Designing a minibinder against bacterial cytosine deaminase

A phenylalanine on one helix of bacterial cytosine deaminase offers its ring to an approaching binder, with other nonpolar side chains and a pair of positive charges close by. A 65-residue minibinder is modelled against this site.

Target sequence: MPKVGCSSPPFVEPHIHLDTTQTAGEPSWNQSGTLFEGIERWAERKAMLTHEDVKSRAMQTLKWQMANGIQYVRTHVDVSDPTLTALKAMLEVKQEVAPWVDMQIVAFPQEGILSYPNGEALLEEALRLGADVIGAIPHFEFTREYGVESLHKIFALAQKYDRLIDVHCDEIDDEQSRFVETVAALAHRDAMGARVTASHTTAMHSYNGAYASRLFRLLKMSGINFVANPLVKHSLARTV

Starting binder: ESLEERIRKAIARSMIRMFRNLVREHPGDFTPENLRRIERMLEELARSEDPDAVFTRILNYMARA

Predicted structure:
């Protein structure tokens, strides 16, 4: 039963990127439809951001969501930006909509923690500024080892700042992308599965049965949560 | 049938295969009610226009069952 007695569907938006809304095709379209090209197009648009640009677009999207009965929103905000423009704008939006929407901001290192200049410092600064949730993108780090190390870093930060975790996890159609096992193992180690979300997990459908069986036993031990994200993937990759 | 629709259906079939292989590997991990619920959700997955959403729902169910 929902806390507020709101009727379905849905009054929760568990995964959105409010900082990228309404930017498809600016400055140019994603021609290949791939996630990697989508990240490149966003990097080009990110260079054009202003504080007011971010607030205006986020507020418009939130008004549409509120009109549809959404009262809880988790938004991922790209902190791979030395100015943290989108984050600072989104922190203001959170305050402004607070009477109507409970908004959580994920400090999302779109271009990596270890693989982006000062990525770890930017992530920590985002938490100090007020981000509610720590993000990561281990499958986009330069190496598998960097991806694993990035996950250890965010679990340490979660202990330090008493924050939630939400990982863009294995968002790639590659059976060798298995970072969800590291997320689960660390959540189990730290007994914090209720505070941890693995988003996407696209690679999982390609896992063989023997690995999947071992993995699911670990997932049960870990208690982590899963969220799909078809709308954001389409926005970055191919949709207008 | 568009290319996008063919890819979506191929992904859904791969998801269904993964879940069925998982169950087959260790069937004792699942009660008869678990298996009935999973099969109903796999049928929904097979016809869904949004396979990622159904997949995630099954995943949360199985990780908690």
């Amino acid at each position: 039963m929902p806390k507020v007695g709101c009727s379905s569907p849905p009054f929760v938006e568990p995964h959105i990127h409010l900082d990228t809304t309404q930017t498809a095709g600016e400055p140019s379209w994603n021609q290949s439809g791939t996630l990697f090209e989508g990240i490149e197009r966003w990097a080009e648009r990110k260079a054009m951001l202003t504080h007011e640009d971010v607030k205006s677009r986020a507020m418009q999207t939130l008004k549409w969501q509120m009109a549809n009965g959404i009262q809880y929103v988790r938004t991922h905000v790209d902190v791979s930006d030395p100015t943290l423009t989108a984050l600072k704008a989104m922190l203001e939006v959170k305050q402004e909509v607070a009477p109507w929407v409970d908004m959580q901001i994920v400090a999302f290192p779109q271009e990596g923690i270890l693989s982006y200049p000062n990525g770890e410092a930017l992530l920590e600064e985002a938490l100090r500024l007020g981000a509610d949730v720590i993000g990561a993108i281990p499958h986009f780090e330069f190496t598998r080892e960097y991806g694993v190390e990035s996950l250890h870093k965010i679990f340490a930060l979660a202990q330090k700042y008493d924050r939630l975790i939400d990982v863009h996890c294995d968002e790639i159609d590659d059976e060798q992308s298995r970072f969800v096992e590291t997320v689960a193992a660390l959540a189990h180690r730290d007994a914090m599965g209720a505070r941890v979300t693995a988003s996407h997990t696209t690679a999982m459908h390609s896992y063989n049965g023997a690995y999947a069986s071992r993995l699911f036993r670990l997932l049960k031990m870990s208690g982590i949560n899963f969220v799909a994200n078809p709308l954001v993937k389409h926005s970055l990759a191919r949709t207008v | 049938e568009s290319l996008e629709e063919r890819i979506r259906k191929a992904i859904a079939r791969s998801m269904i295969r993964m879940f069925r292989n998982l169950v087959r590997e260790h069937p004792g991990d699942f009660t008869p009610e678990n298996l009935r619920r999973i099969e109903r959700m796999l049928e929904e997955l097979a016809r869904s226009e949004d396979p990622d959403a159904v997949f995630t729902r099954i995943l949360n169910y199985m990780a908690r069952a």

That phenylalanine is the target's F216, and the charges are R217 and K220. Nearby lie the target's M204 and H205 and a strand running from N225 to V227. The binder faces them with its first and third helices and a loop. Every structure here is computed, and every outcome comes from comparing predicted interfaces, with nothing measured. Each candidate makes one replacement in the incumbent, the best design so far.

1. What happens with L59->Y, in the binder's third helix, where leucine rests against the target's M204, F216 and F226? This candidate is predicted to bind far worse than the starting design. It cannot be placed reliably on the target, so its contacts are unknown. A likely reason is that a nonpolar recess suited to leucine has no room for a longer, rigid ring tipped with a hydroxyl.

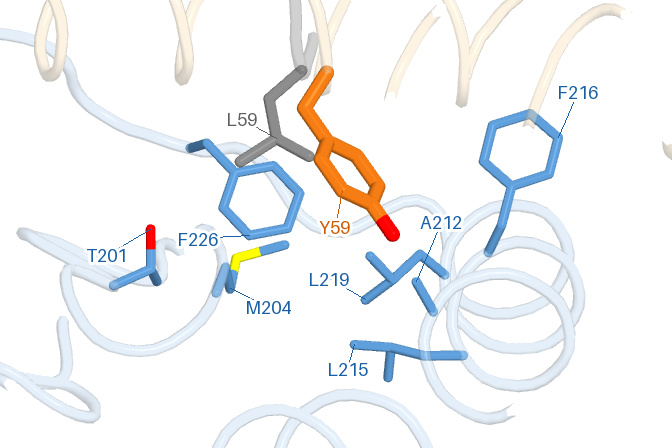
L59->Y near the target's M204, F216 and F226, with the old side chain gray, the new one orange and target residues blue. Dashes in these pictures mark polar contacts in a single prediction; a bond that most other predictions lack is treated as absent in the text.

2. Next door, the binder's N60 touches the target's F226 and hydrogen-bonds to its backbone, so what does N60->W do? The result is expected to be a much weaker binder, again with no dependable placement. Asparagine's small amide suits an exposed strand edge, and a bulky tryptophan probably cannot make the same bond in the same space.

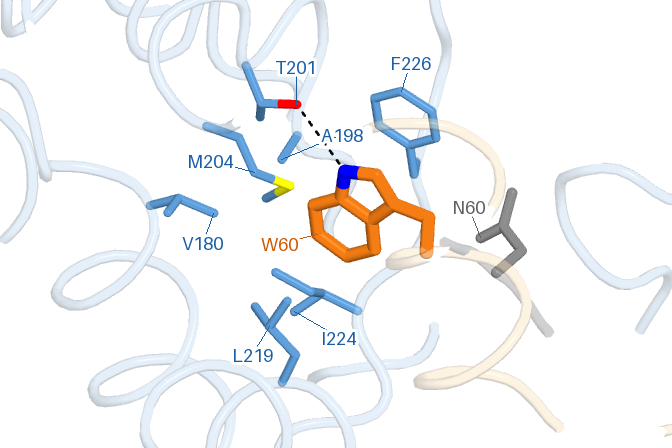
N60->W beside the target's L219, I224 and F226.

3. How does D29->K fare, in the binder loop where aspartate forms a salt bridge with the target's R217? The replacement is computed to be strongly unfavorable. No trustworthy complex emerges, but the charges suggest an explanation: lysine gives up the bridge and brings a positive group toward the target's R217 and K220.

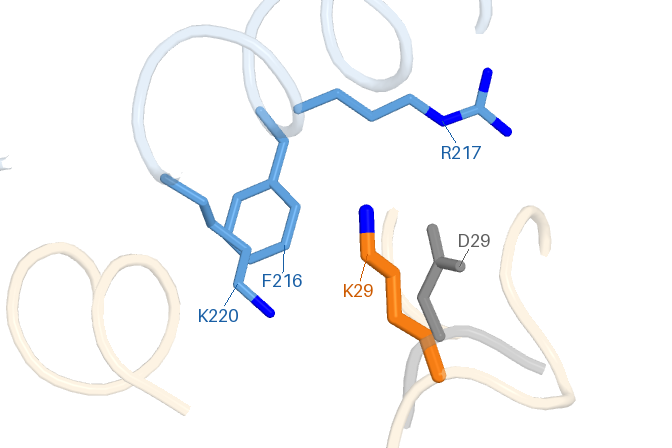
D29->K with the target's F216, R217 and K220.

4. In the first helix, the binder's M18 lies against the target's M204 and H205; what follows from M18->R? Predicted binding is far worse, and the starting design remains the incumbent. Where the arginine would sit is uncertain, though covering a charged group where a nonpolar methionine used to fit is plausibly costly.

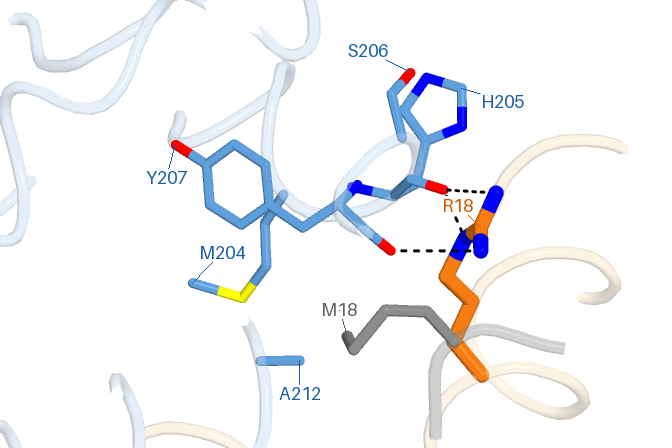
M18->R near the target's M204, H205 and A212.

5. What about I11->R, earlier in that helix, where isoleucine only grazes the target's H205? This candidate is predicted to bind better and becomes the incumbent. Arginine makes equally slight contact with H205, and the binder's S14 loses its contact and hydrogen bonds with that histidine. The contacts do not explain the gain, although a polar side chain may suit this position at the rim.

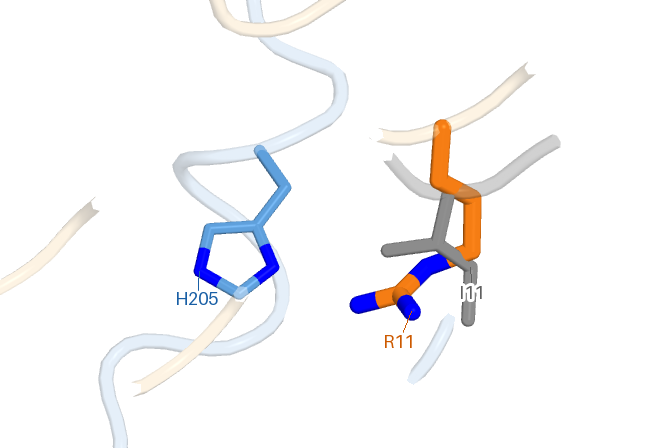
I11->R beside the target's H205.

6. The binder's T56, in the third helix, lies along the target's F226, V227 and A228, so what comes of T56->V, which trades a hydroxyl for a methyl? Predicted binding is about the same, and threonine stays. Valine touches the same residues, while the binder's S14 regains a hydrogen bond to the backbone of the target's H205. The shared branched shape seems to matter more than the hydroxyl.

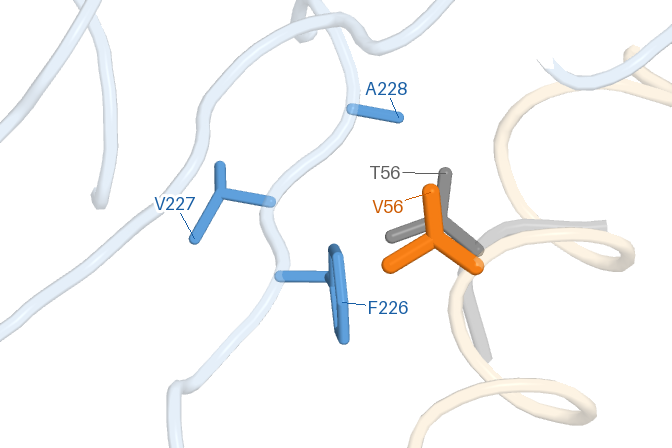
T56->V with the target's F226, V227 and A228.

7. Does anything change with E49->D, in a binder loop that has no lasting contact with the target? The replacement is computed to be neutral and is not kept. Aspartate also stays out of the interface, and it preserves the charge, so the target presumably sees little difference.

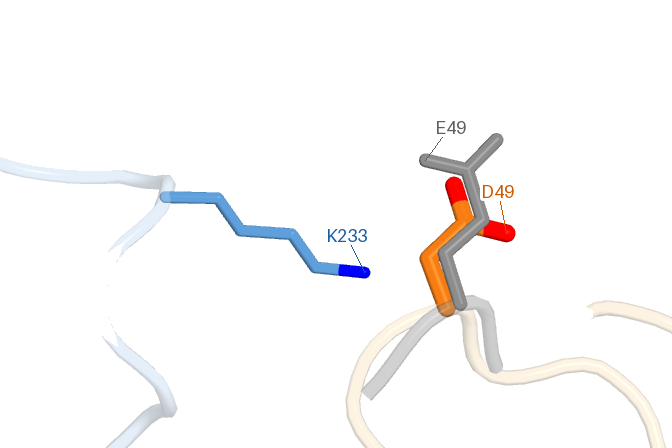
E49->D and the target's K233.

8. Back in the first helix, where arginine brushes the target's H205, what is the effect of R11->T? The candidate is expected to bind about as well as the incumbent, which keeps R11. Threonine also skims H205, and the binder's S14 recovers its bond to that residue's backbone. Apparently neither arginine's length nor its charge is required.

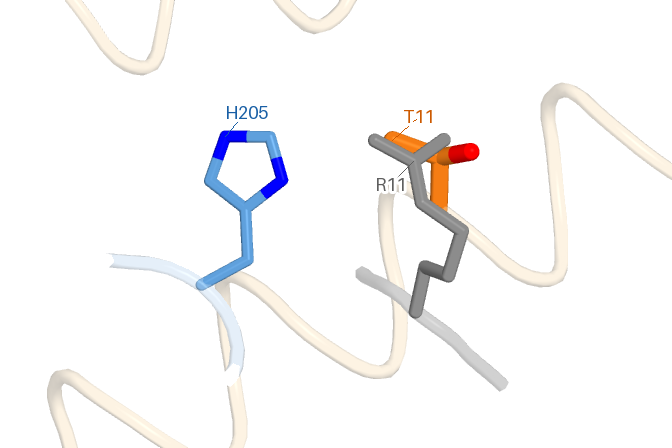
R11->T beside the target's H205.

9. And if the same arginine, with its glancing contact to the target's H205, shrinks further through R11->S? Again the prediction is essentially unchanged, and R11 stays. Serine makes no steady contact with the target, which suggests that the earlier gain owes more to removing isoleucine than to anything arginine touches.

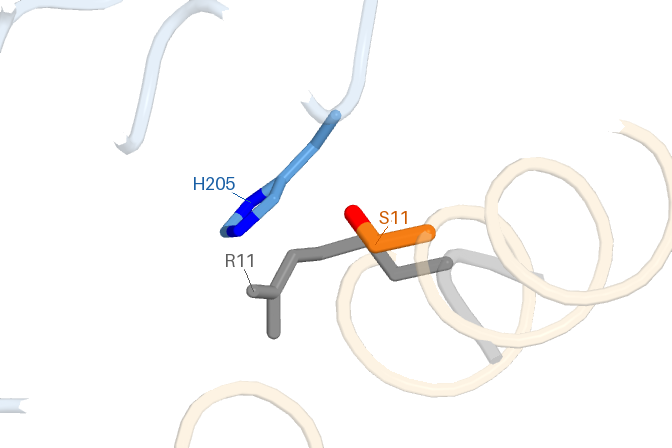
R11->S with the target's H205.

10. In the incumbent, the loop residue D29 forms salt bridges with both R217 and K220 of the target; how does D29->W compare? It is expected to be a weaker binder and is set aside. Tryptophan leans on the target's F216, R217 and K220, but the bridges are gone. The binder's H26 shifts its packing from the target's R217 to S213, and the binder's M62 leaves F216. Together with the lysine result, this suggests that the negative charge is worth more here than added surface.

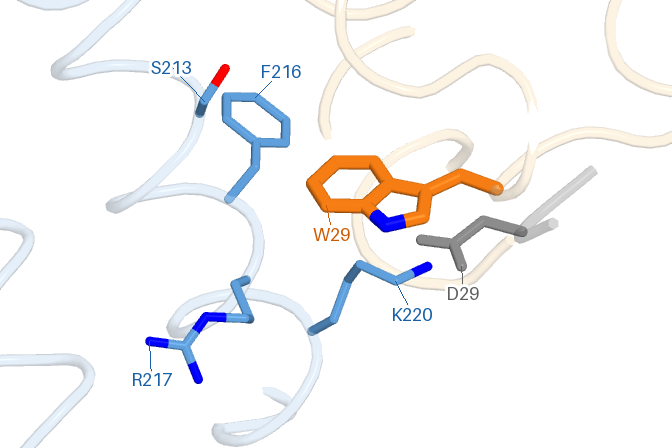
D29->W among the target's S213, F216, R217 and K220.

11. Near the end of the third helix, the binder's A63 scarcely reaches the target's F216 and K220, so what does A63->L bring? The replacement is computed to be favorable, and the new incumbent carries both R11 and L63. Leucine nestles among the target's F216, L219, K220 and F226. It probably fills a nonpolar hollow between helix and strand that alanine leaves open, with the carbon chain of K220 forming one wall.

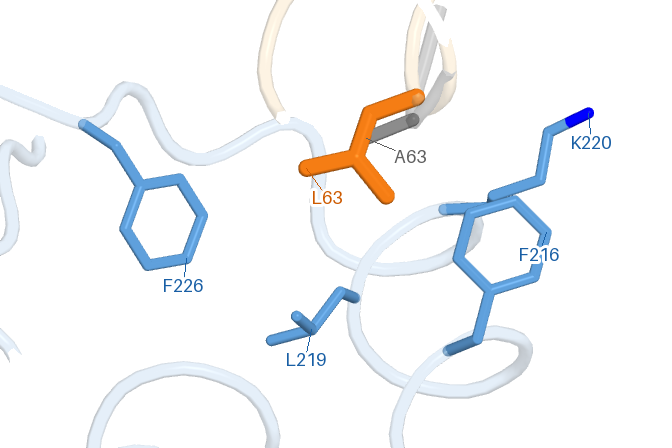
A63->L with the target's F216, L219, K220 and F226.

12. With L63 in place, how does R11->Q fare at the binder's fleeting contact with the target's H205? Predicted binding holds level, and the incumbent stands. Glutamine has no persistent target contact, and the binder's D29 loses its bridge to the target's R217 without evident cost. Position 11 appears to accept polar side chains of many sizes.

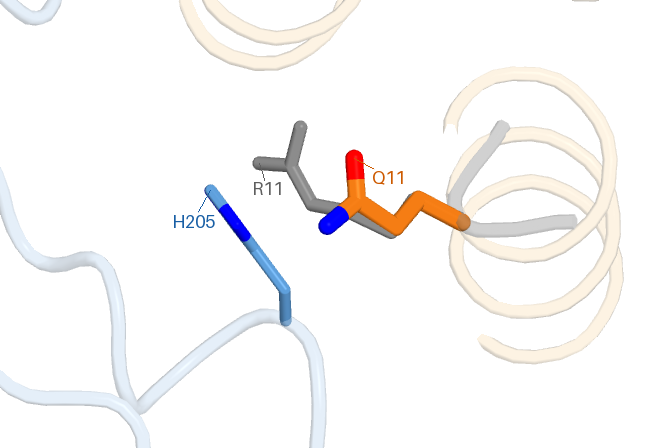
R11->Q beside the target's H205.

13. What if L63->F puts an aromatic ring where the binder's leucine meets the target's F216, L219, K220 and F226? This candidate is predicted to bind far worse. Phenylalanine touches the same residues, but the target's K220 loses both its salt bridge with the binder's D29 and its hydrogen bond to the backbone of the binder's A65. D29 now touches the target's F216, and the binder's S14 bonds to the H205 backbone again. The ring may be too large for the hollow, displacing the polar contacts around it.

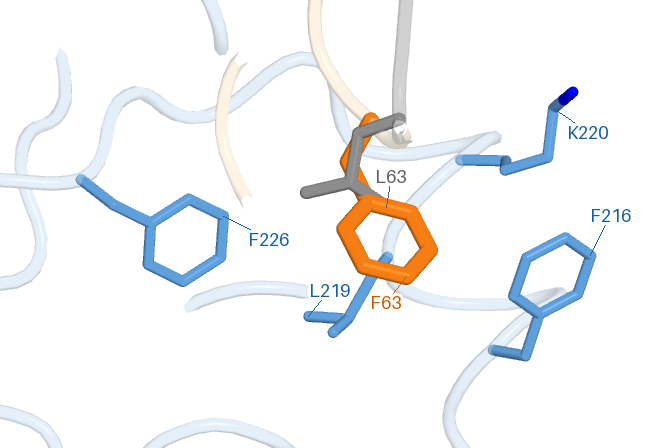
L63->F among the target's F216, L219, K220 and F226.

14. The binder's F55, in the third helix, covers the target's M204 and H205; what is the result of F55->L? A weaker binder is expected, so phenylalanine stays. Leucine makes no sustained contact with the target. The binder's R11 gains a salt bridge with the target's D173 and closer contact with H205, and the binder's M15 meets the target's M204, but these evidently fail to compensate. This position seems to need the ring's reach and broad face.

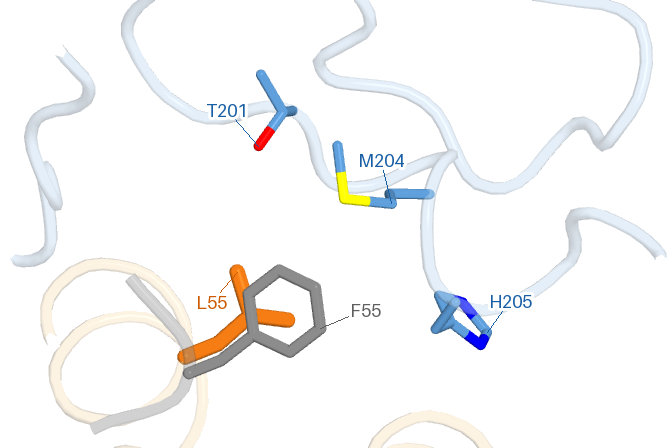
F55->L near the target's T201, M204 and H205.

15. What does I7->R do to a first-helix isoleucine that stands clear of the target? It is computed to make little difference and is not carried forward. Arginine finds no regular partner either, although the binder's S14 regains its bond to the backbone of the target's H205. The same exchange helps at position 11, so its value apparently depends on location.

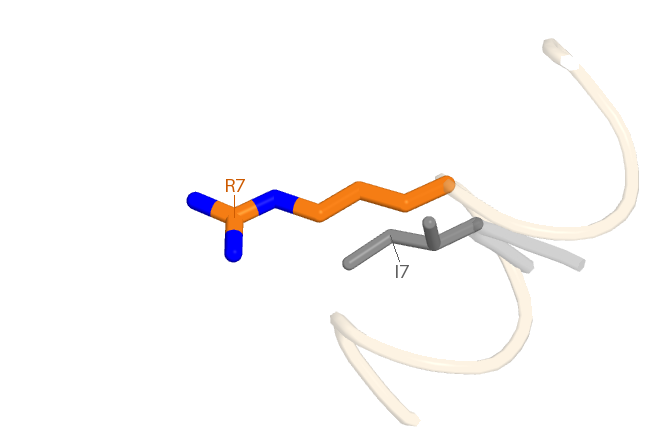
I7->R, with no target residue close enough to be drawn.

16. Farther along that helix, the binder's L22 sits against the target's A212, S213 and F216, so how does L22->Y turn out? The candidate is predicted to bind worse, and leucine is retained. Tyrosine keeps only the F216 contact. The binder's M18 and F19 move onto that ring, with M18 also reaching H205, while its H26 and F30 come away and H26 loses a bond to the backbone of the target's S213. The larger side chain likely disturbs the close fit of helix against helix.

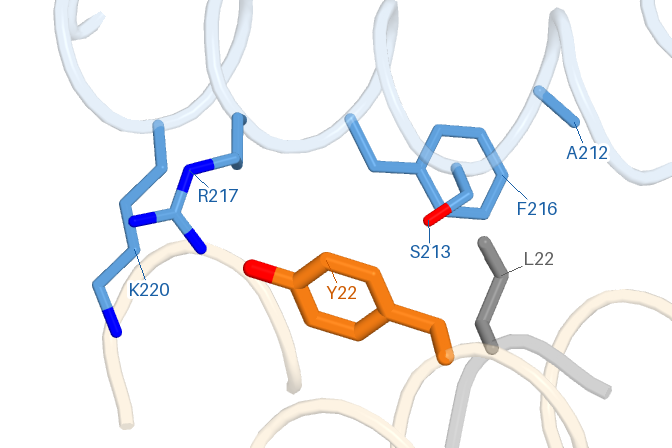
L22->Y with the target's A212, S213 and F216.

17. Does E49->D, at the loop position away from the interface, behave differently now that the binder carries L63? Once more, no appreciable change in binding is predicted, and E49 remains. Aspartate still makes no lasting target contact, which probably explains the indifference.

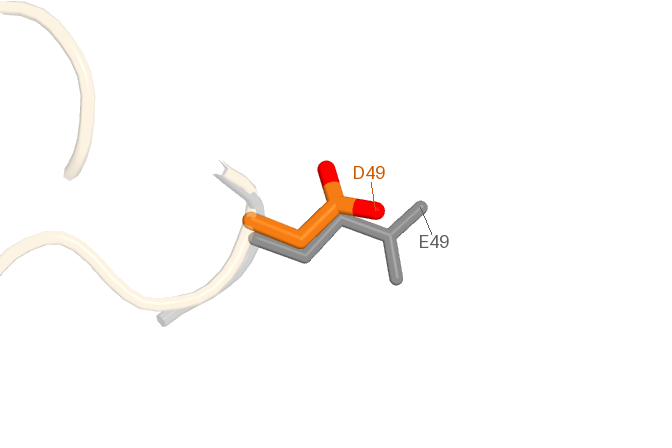
E49->D, with no target residue near enough to appear.

18. The binder's L63 touches the target's K220 as well as F216, L219 and F226, so what happens with L63->E? The replacement is computed to be highly unfavorable and is dropped. Glutamate touches the target's L219 and G223 and hydrogen-bonds to the backbone of I224, but it leaves both phenylalanines and forms no bridge with K220. The likely cost is a charge in a nonpolar hollow, along with the lost packing.

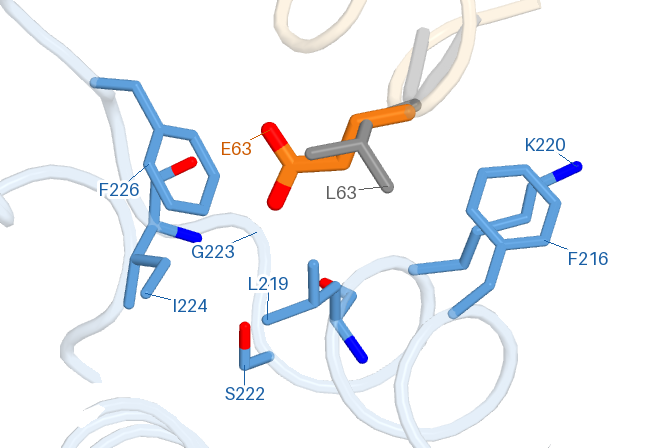
L63->E near the target's F216, L219, K220, G223, I224 and F226.

The best design overall is candidate 11, which combines I11->R and A63->L and is predicted to bind far better than the start, with a confidently modelled interface.

Final binder: ESLEERIRKARARSMIRMFRNLVREHPGDFTPENLRRIERMLEELARSEDPDAVFTRILNYMLRA

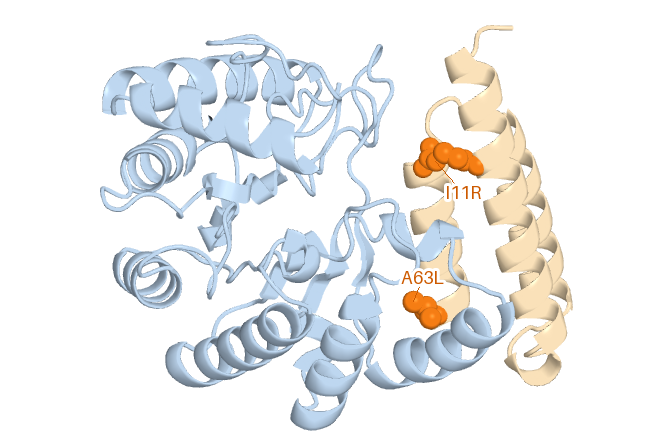
The whole final complex, with the target pale blue, the binder pale orange and the side chains from I11->R and A63->L as orange spheres.

What, then, does this target want from a binder? The predictions favor nonpolar side chains of carefully matched size over the target's M204, F216, L219 and F226. Leucine is preferred at binder positions 22, 59 and 63, where each aromatic replacement tried does worse, and at 63 it also outdoes alanine. Position 55, over the target's M204 and H205, favors phenylalanine over leucine, while 56 accepts either threonine or valine.

Around that core, the predictions favor aspartate at binder position 29, facing the target's R217 and K220, and asparagine at 60, bonded to the backbone of the target's F226. At the rim, position 11 does well with any of the polar residues tried, while the changes at 7 and 49 matter little. The choices predicted to weaken binding, and so to avoid, are oversized rings in snug positions, arginine at 18, glutamate at 63, and loss of the negative charge at 29.